Shaping a minibinder for 4a-hydroxytetrahydrobiopterin dehydratase

The binder covers a largely helical surface of 4a-hydroxytetrahydrobiopterin dehydratase from a Saprospirales bacterium, where nonpolar and aromatic side chains lie among charged ones. It is a 94-residue minibinder that meets this surface mainly with its first and third helices.

Target sequence: MTWKEENNKLKKEYQFKDFPQAMIWMMECSYHIEKQGHHPEWFNVYNTVKVELTTHDTGNTITEKDWKLAETMDDCYLKFSQF

Starting binder: MSESASIKIEELLDLFYAVLIIERSLPPNASKSEIDNAINRVKELDEKADDIIEEAVAITTDPDEISLLYLIYSFLRFLLRWLLRRLRRRRRRR

Predicted complex (target, then binder):
């Protein structure tokens, strides 16, 4: 896991083979995001997704909710190692 | 989220990976027969997705859960149609 703490955010960039894989990963992440009730700031260009995690309720600080979502996104990403 | 809705969502999510497996298993120089088989497998996933969503909405009453189910189903259906179009294009060239 190579999440970076910067400016009170967790930041990571994910790389995929192509756009469909990025979209599948984002869709599976969205399911977990809704279950956890915690939403990322993320940006997609083709096969790349940049993610920033912070908790607004606490004045934009990093909380356990951010670390939980970070772990979930990494777990979902591991499924793409086989493609 | 209810346990039953989560189960159905996860069943739909599994089909995304089944789509990727079909694509990976088909080599660049696939024969007409191999492409036809892949097309049939995509059609089978399309039917399975329809069965899953029909069962899910029959047992789900929470409108937010229903909305999430349809969001995931709609994207899966788009992906299935996208792959089917690509396979049919390859089939014409073989």
């Amino acid at each position: 896991m190579t999440w970076k703490e910067e400016n009170n955010k967790l930041k990571k960039e994910y790389q995929f083979k192509d756009f469909p894989q990025a979209m599948i990963w984002m869709m599976e992440c969205s399911y977990h995001i809704e279950k956890q009730g915690h939403h990322p700031e993320w940006f997609n260009v083709y096969n790349t997704v940049k993610v920033e995690l912070t908790t607004h309720d606490t004045g934009n600080t990093i909380t356990e909710k951010d670390w939980k979502l970070a772990e979930t996104m990494d777990d979902c990403y591991l499924k793409f190692s086989q493609f | 989220m209810s346990e039953s809705a989560s189960i159905k969502i996860e069943e739909l999510l599994d089909l995304f990976y089944a789509v990727l497996i079909i694509e990976r298993s088909l080599p660049p120089n696939a024969s007409k027969s191999e492409i036809d088989n892949a097309i049939n497998r995509v059609k089978e996933l399309d039917e399975k997705a329809d069965d899953i969503i029909e069962e899910a909405v029959a047992i789900t009453t929470d409108p937010d859960e229903i909305s999430l189910l349809y969001l995931i189903y709609s994207f899966l259906r788009f992906l299935l149609r996208w792959l089917l179009r690509r396979l049919r294009r390859r089939r014409r060239r073989r």

All structures and binding changes here come from computational prediction, and none is measured. Each candidate is built from and compared with the parent, the best design up to that point.

1. Problem: The binder's Ser6, in the first helix, only grazes the target's Tyr31 and Lys35. What happens with leucine in place of Ser6? Solution: Predicted affinity is far lower, and the candidate cannot be placed reliably on the target. Leucine may be too bulky or too nonpolar here. Ser6 stays.

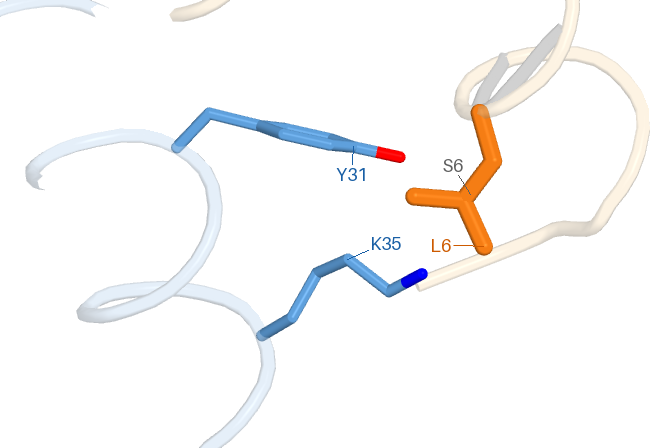
Leucine in place of Ser6, overlaid on the parent's pose near target Tyr31 and Lys35, with the old side chain gray, the new one orange and target residues blue. Only one of the repeated predictions is pictured each time, with dashes for its possible hydrogen bonds; the description keeps to bonds found in a majority of the models.

2. Problem: The binder's Glu10 lies against the target's Tyr31 and hydrogen-bonds to it. What does asparagine in place of Glu10 do? Solution: The modelled interface deteriorates sharply, leaving no dependable binding arrangement. Shorter and uncharged, asparagine probably cannot reproduce that hydrogen bond. Glu10 is kept.

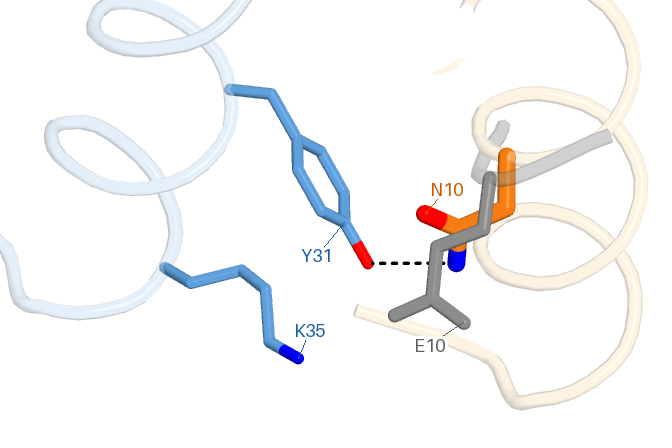
Asparagine in place of Glu10, with target Tyr31 and Lys35.

3. Problem: The binder's Leu20 nestles among the target's Gln21, Ile24, Phe80 and Phe83. How does valine in place of Leu20 fare? Solution: It brings a large predicted loss, and the binder's position becomes uncertain. Valine is also nonpolar, but probably too short to fill this site. The parent stands.

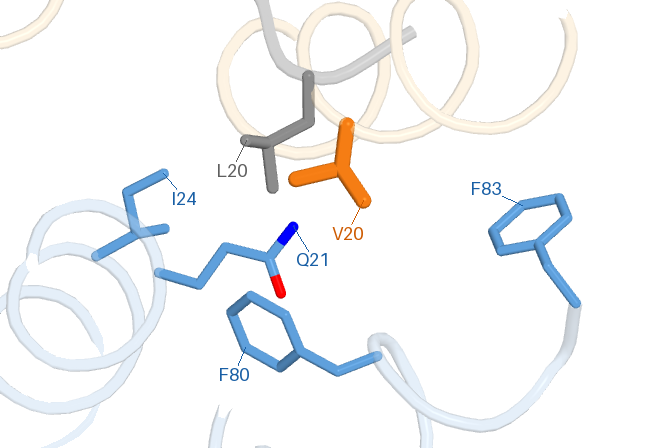
Valine in place of Leu20, with target Gln21, Ile24, Phe80 and Phe83.

4. Problem: In the third helix, the binder's Ile72 rests on the target's Met27. What follows from phenylalanine in place of Ile72? Solution: Predicted affinity is much higher. The ring touches both Met27 and Tyr31, and its wider nonpolar coverage likely explains the gain. The binder's Ser6 also gains a backbone hydrogen bond with Tyr31, while its Phe16 loses touch with Met27. This candidate becomes the parent.

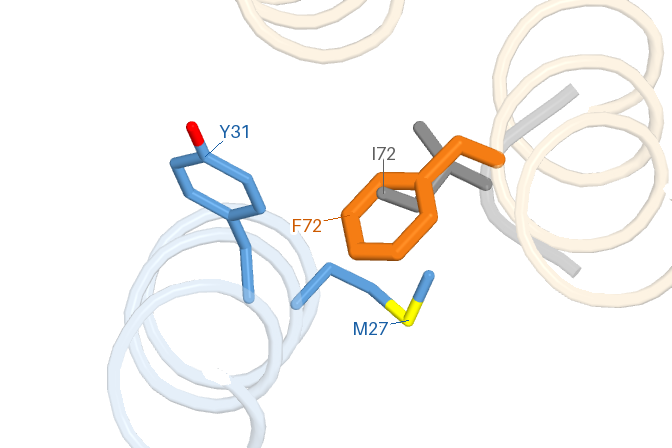
Phenylalanine in place of Ile72, with target Met27 and Tyr31.

5. Problem: The binder's Phe75 spans the target's Met23, Ile24 and Met27. What is the effect of valine in place of Phe75? Solution: The substitution is expected to reduce affinity. Valine keeps Met23 and Met27 but misses Ile24, and the Ser6 hydrogen bond disappears. The binder's Phe16 now reaches Met27 and its Leu79 reaches Met23, but these neighbors apparently do not make up for the missing ring. The parent is unchanged.

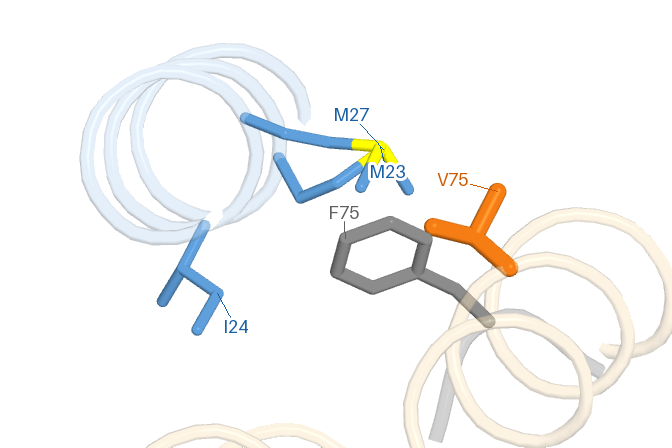
Valine in place of Phe75, with target Met23, Ile24 and Met27.

6. Problem: The binder's Phe16 touches the target's Ile24, and its Phe72 touches Met27 and Tyr31. What about tyrosine in place of Phe16 together with methionine in place of Phe72? Solution: Predicted affinity is about the same. Tyrosine retains Ile24, methionine only brushes Met27, and the Ser6 hydrogen bond is lost. The thinner contacts do not explain the level result, and the two effects cannot be separated. Neither substitution is adopted.

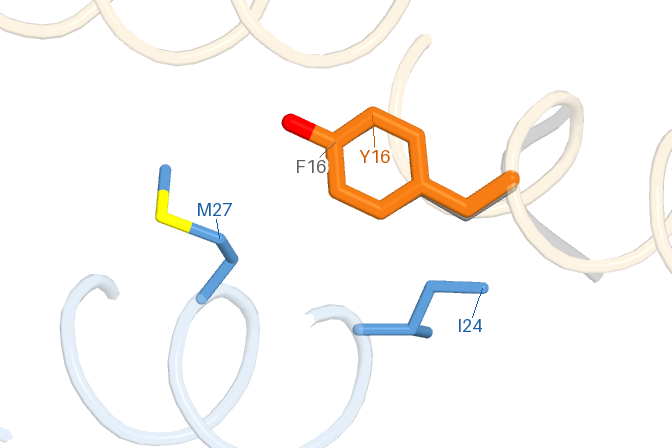
Tyrosine in place of Phe16, with target Ile24 and Met27.

7. Problem: The binder's Tyr17 contacts the target's Ile24, Glu28, Lys79, Phe80 and Phe83, and hydrogen-bonds to Glu28. Its Phe75 covers Met23, Ile24 and Met27. What comes of isoleucine in place of Tyr17 with methionine in place of Phe75? Solution: The pair is predicted to diminish binding greatly, and no trustworthy complex emerges. Losing tyrosine's ring and hydroxyl is a plausible cause, though either substitution could be responsible. Both are dropped.

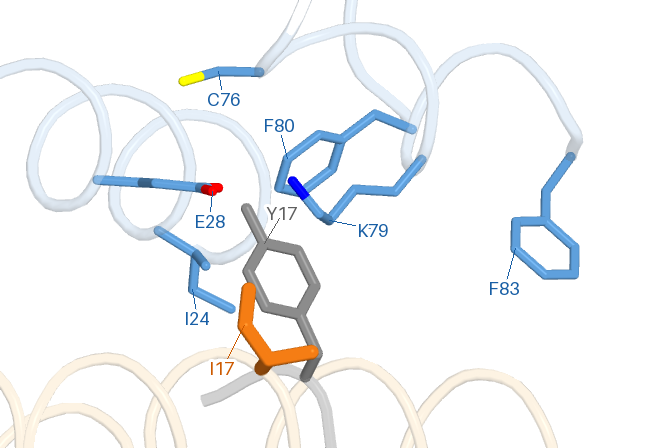
Isoleucine in place of Tyr17, with target Ile24, Glu28, Cys76, Lys79, Phe80 and Phe83.

8. Problem: The binder's Arg24 hydrogen-bonds to the backbone of the target's Gln82 and leans on Phe83. How does lysine in place of Arg24 compare? Solution: The modelled interface holds steady. Lysine preserves both interactions and also lies along Gln82, suggesting that either long, positive side chain serves. The parent keeps arginine.

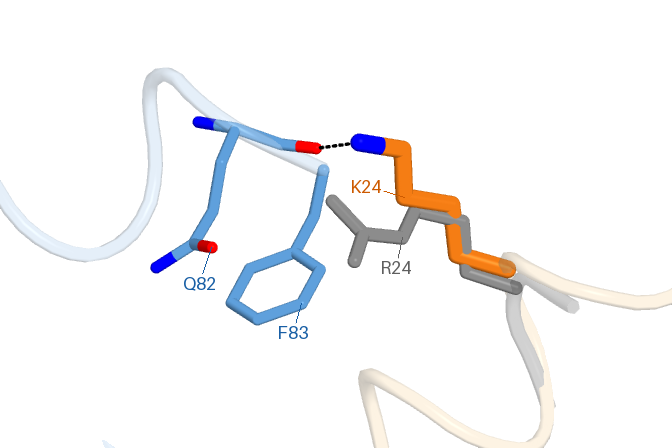
Lysine in place of Arg24, with target Gln82 and Phe83.

9. Problem: The binder's Leu20 still sits among the target's Gln21, Ile24, Phe80 and Phe83. What happens with tyrosine in place of Leu20? Solution: Predicted affinity is far lower, with no settled placement for the binder. Taken with valine, this suggests a snug site that leucine fills and an aromatic ring overcrowds. Leu20 remains.

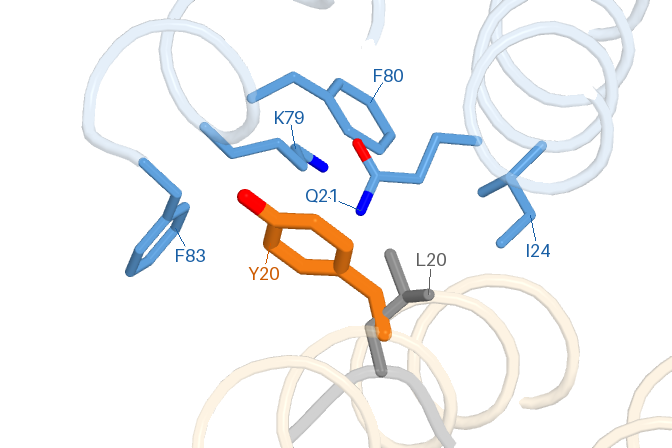
Tyrosine in place of Leu20, with target Gln21, Ile24, Lys79, Phe80 and Phe83.

10. Problem: In the parent, the binder's Phe78 touches the target's Met23. What does glutamate in place of Phe78 do? Solution: Predicted binding is essentially unchanged. Glutamate makes no lasting contact with the target, so the phenylalanine was probably contributing little. The substitution is not taken up.

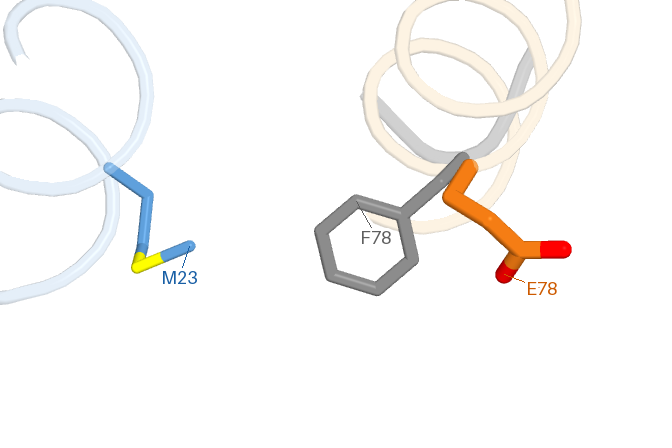
Glutamate in place of Phe78, with target Met23.

11. Problem: Starting again from that contact with the target's Met23, what does tryptophan in place of Phe78 do? Solution: The modelled interface improves. Tryptophan lies against the target's Phe19 and Pro20, so its larger ring system seems to reach nonpolar surface that neither phenylalanine nor glutamate uses. This is the new parent.

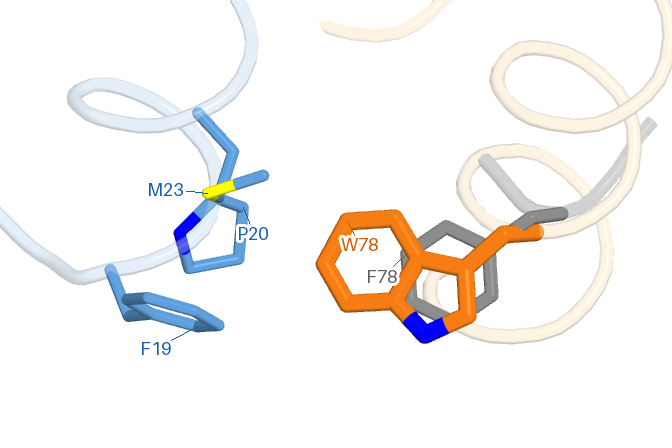
Tryptophan in place of Phe78, with target Phe19, Pro20 and Met23.

12. Problem: The binder's Phe16 now touches the target's Ile24 and Met27, while its Phe75 covers both of those and Met23. What results from methionine in place of Phe16 plus valine in place of Phe75? Solution: The pair is expected to enhance affinity. Met16 holds Ile24 and Met27, and Val75 holds Met23 and Met27. Elsewhere in the binder, Leu13 gains contact with Met27, Trp78 with Met23, and Leu79 with Pro20. Removing both rings may let the helices settle closer. Valine alone brought a predicted loss in an earlier parent, so its value seems to depend on its neighbors, and neither substitution can take sole credit. Both are carried forward.

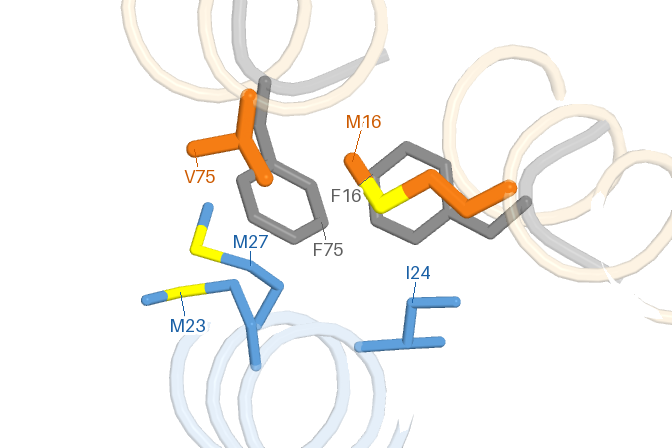
Methionine in place of Phe16 and valine in place of Phe75, with target Met23, Ile24 and Met27.

13. Problem: The binder's Val75 meets the target's Met23 and Met27. How does leucine in place of Val75 fare? Solution: This is a predicted loss. Leucine keeps those contacts, but the binder's Leu13 and Met16 lose Met27, and its Trp78 loses Met23. In this parent, extra bulk may prop the neighbors away, which a new salt bridge from binder Glu23 to target Lys17 does not offset. Val75 stays.

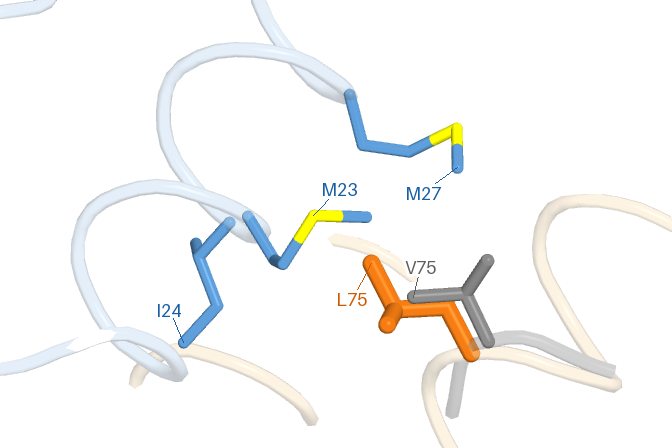
Leucine in place of Val75, with target Met23, Ile24 and Met27.

14. Problem: The binder's Trp82 rests on the target's Pro20. What follows from valine in place of Trp82? Solution: Predicted affinity hardly moves. Valine only skims Pro20, and the binder's Val75 loses Met23, but its Arg86 forms a salt bridge with the target's Asp18. These changes may cancel, or the ring may simply matter little. Trp82 is retained.

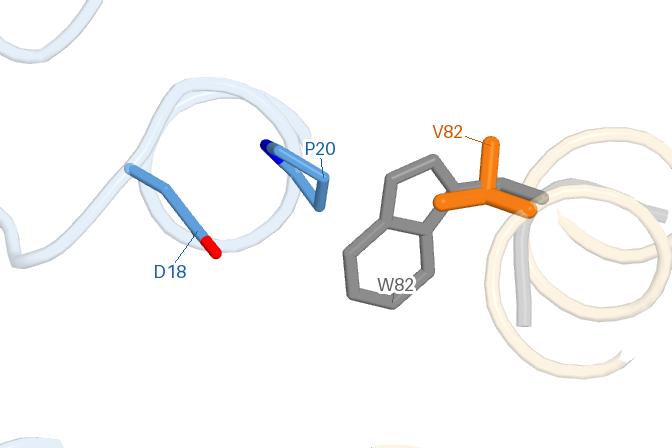
Valine in place of Trp82, with target Asp18 and Pro20.

15. Problem: The binder's Met16 lies across the target's Ile24 and Met27. What is the effect of glycine in place of Met16? Solution: The modelled interface deteriorates greatly. Glycine makes only faint contact with Ile24, although the salt bridge from binder Glu23 to target Lys17 appears again. Having no side chain, glycine probably leaves a gap and may weaken the helix. Met16 is kept.

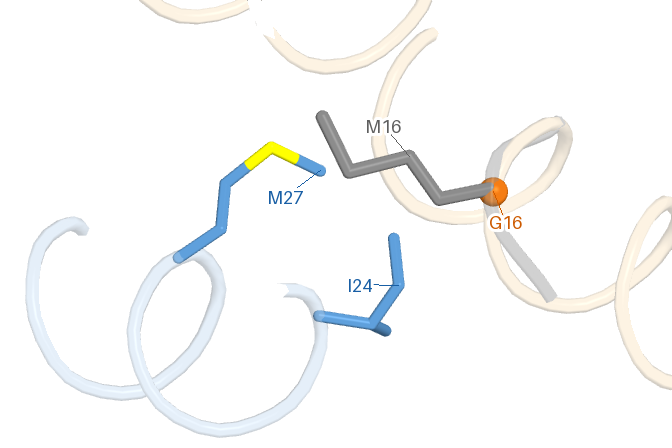
Glycine in place of Met16, with target Ile24 and Met27.

16. Problem: In this altered parent, the binder's Leu20 still contacts the target's Gln21, Ile24, Phe80 and Phe83. What does valine in place of Leu20 do now? Solution: Predicted affinity is lower, though the drop is milder than before. Valine keeps Gln21 and Phe83 but misses Ile24 and Phe80, again suggesting too short a reach. The binder's Arg24 loses its hydrogen bonds to Gln82, while its Glu23 pairs with the target's Lys17. Leu20 stays.

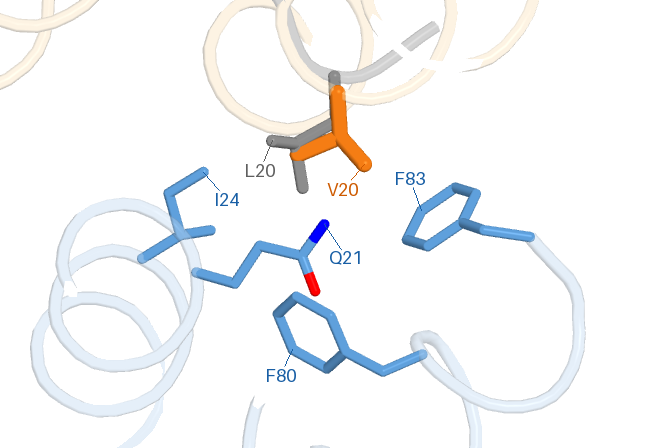
Valine in place of Leu20, with target Gln21, Ile24, Phe80 and Phe83.

The best design is candidate 12, which carries Met16, Phe72, Val75 and Trp78. Its interface is modelled with confidence, and its predicted affinity is far higher than the starting binder's.

Final binder: MSESASIKIEELLDLMYAVLIIERSLPPNASKSEIDNAINRVKELDEKADDIIEEAVAITTDPDEISLLYLFYSVLRWLLRWLLRRLRRRRRRR

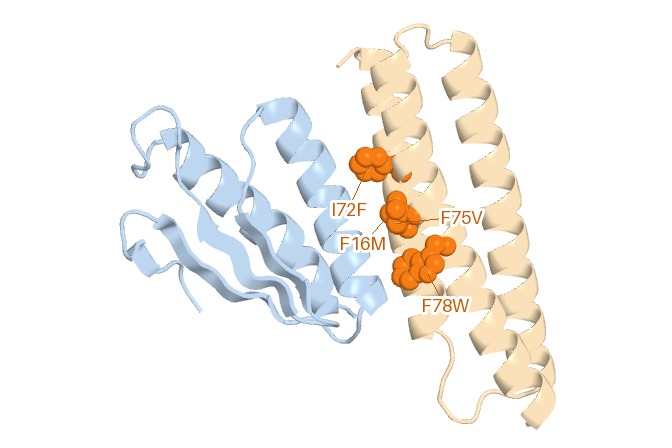
The whole final complex, with the target pale blue, the binder pale orange and the side chains that differ from the start as orange spheres.

What does this target want? The predictions favor well-fitted nonpolar coverage of its Met23, Ile24 and Met27, supplied by flexible methionine at binder position 16 paired with compact valine at 75. Aromatic rings are favored at either end: phenylalanine at 72 reaching the target's Tyr31, and tryptophan at 78 reaching its Phe19 and Pro20. Leucine suits position 20, glutamate at 10 hydrogen-bonds to the target's Tyr31, and tyrosine at 17 hydrogen-bonds to its Glu28, though that tyrosine is never tested alone. Position 24 accepts arginine or lysine, and 82 tolerates a smaller residue. The predictions argue against leucine at 6, asparagine at 10, glycine at 16, valine or tyrosine at 20, and leucine at 75 alongside the binder's Met16.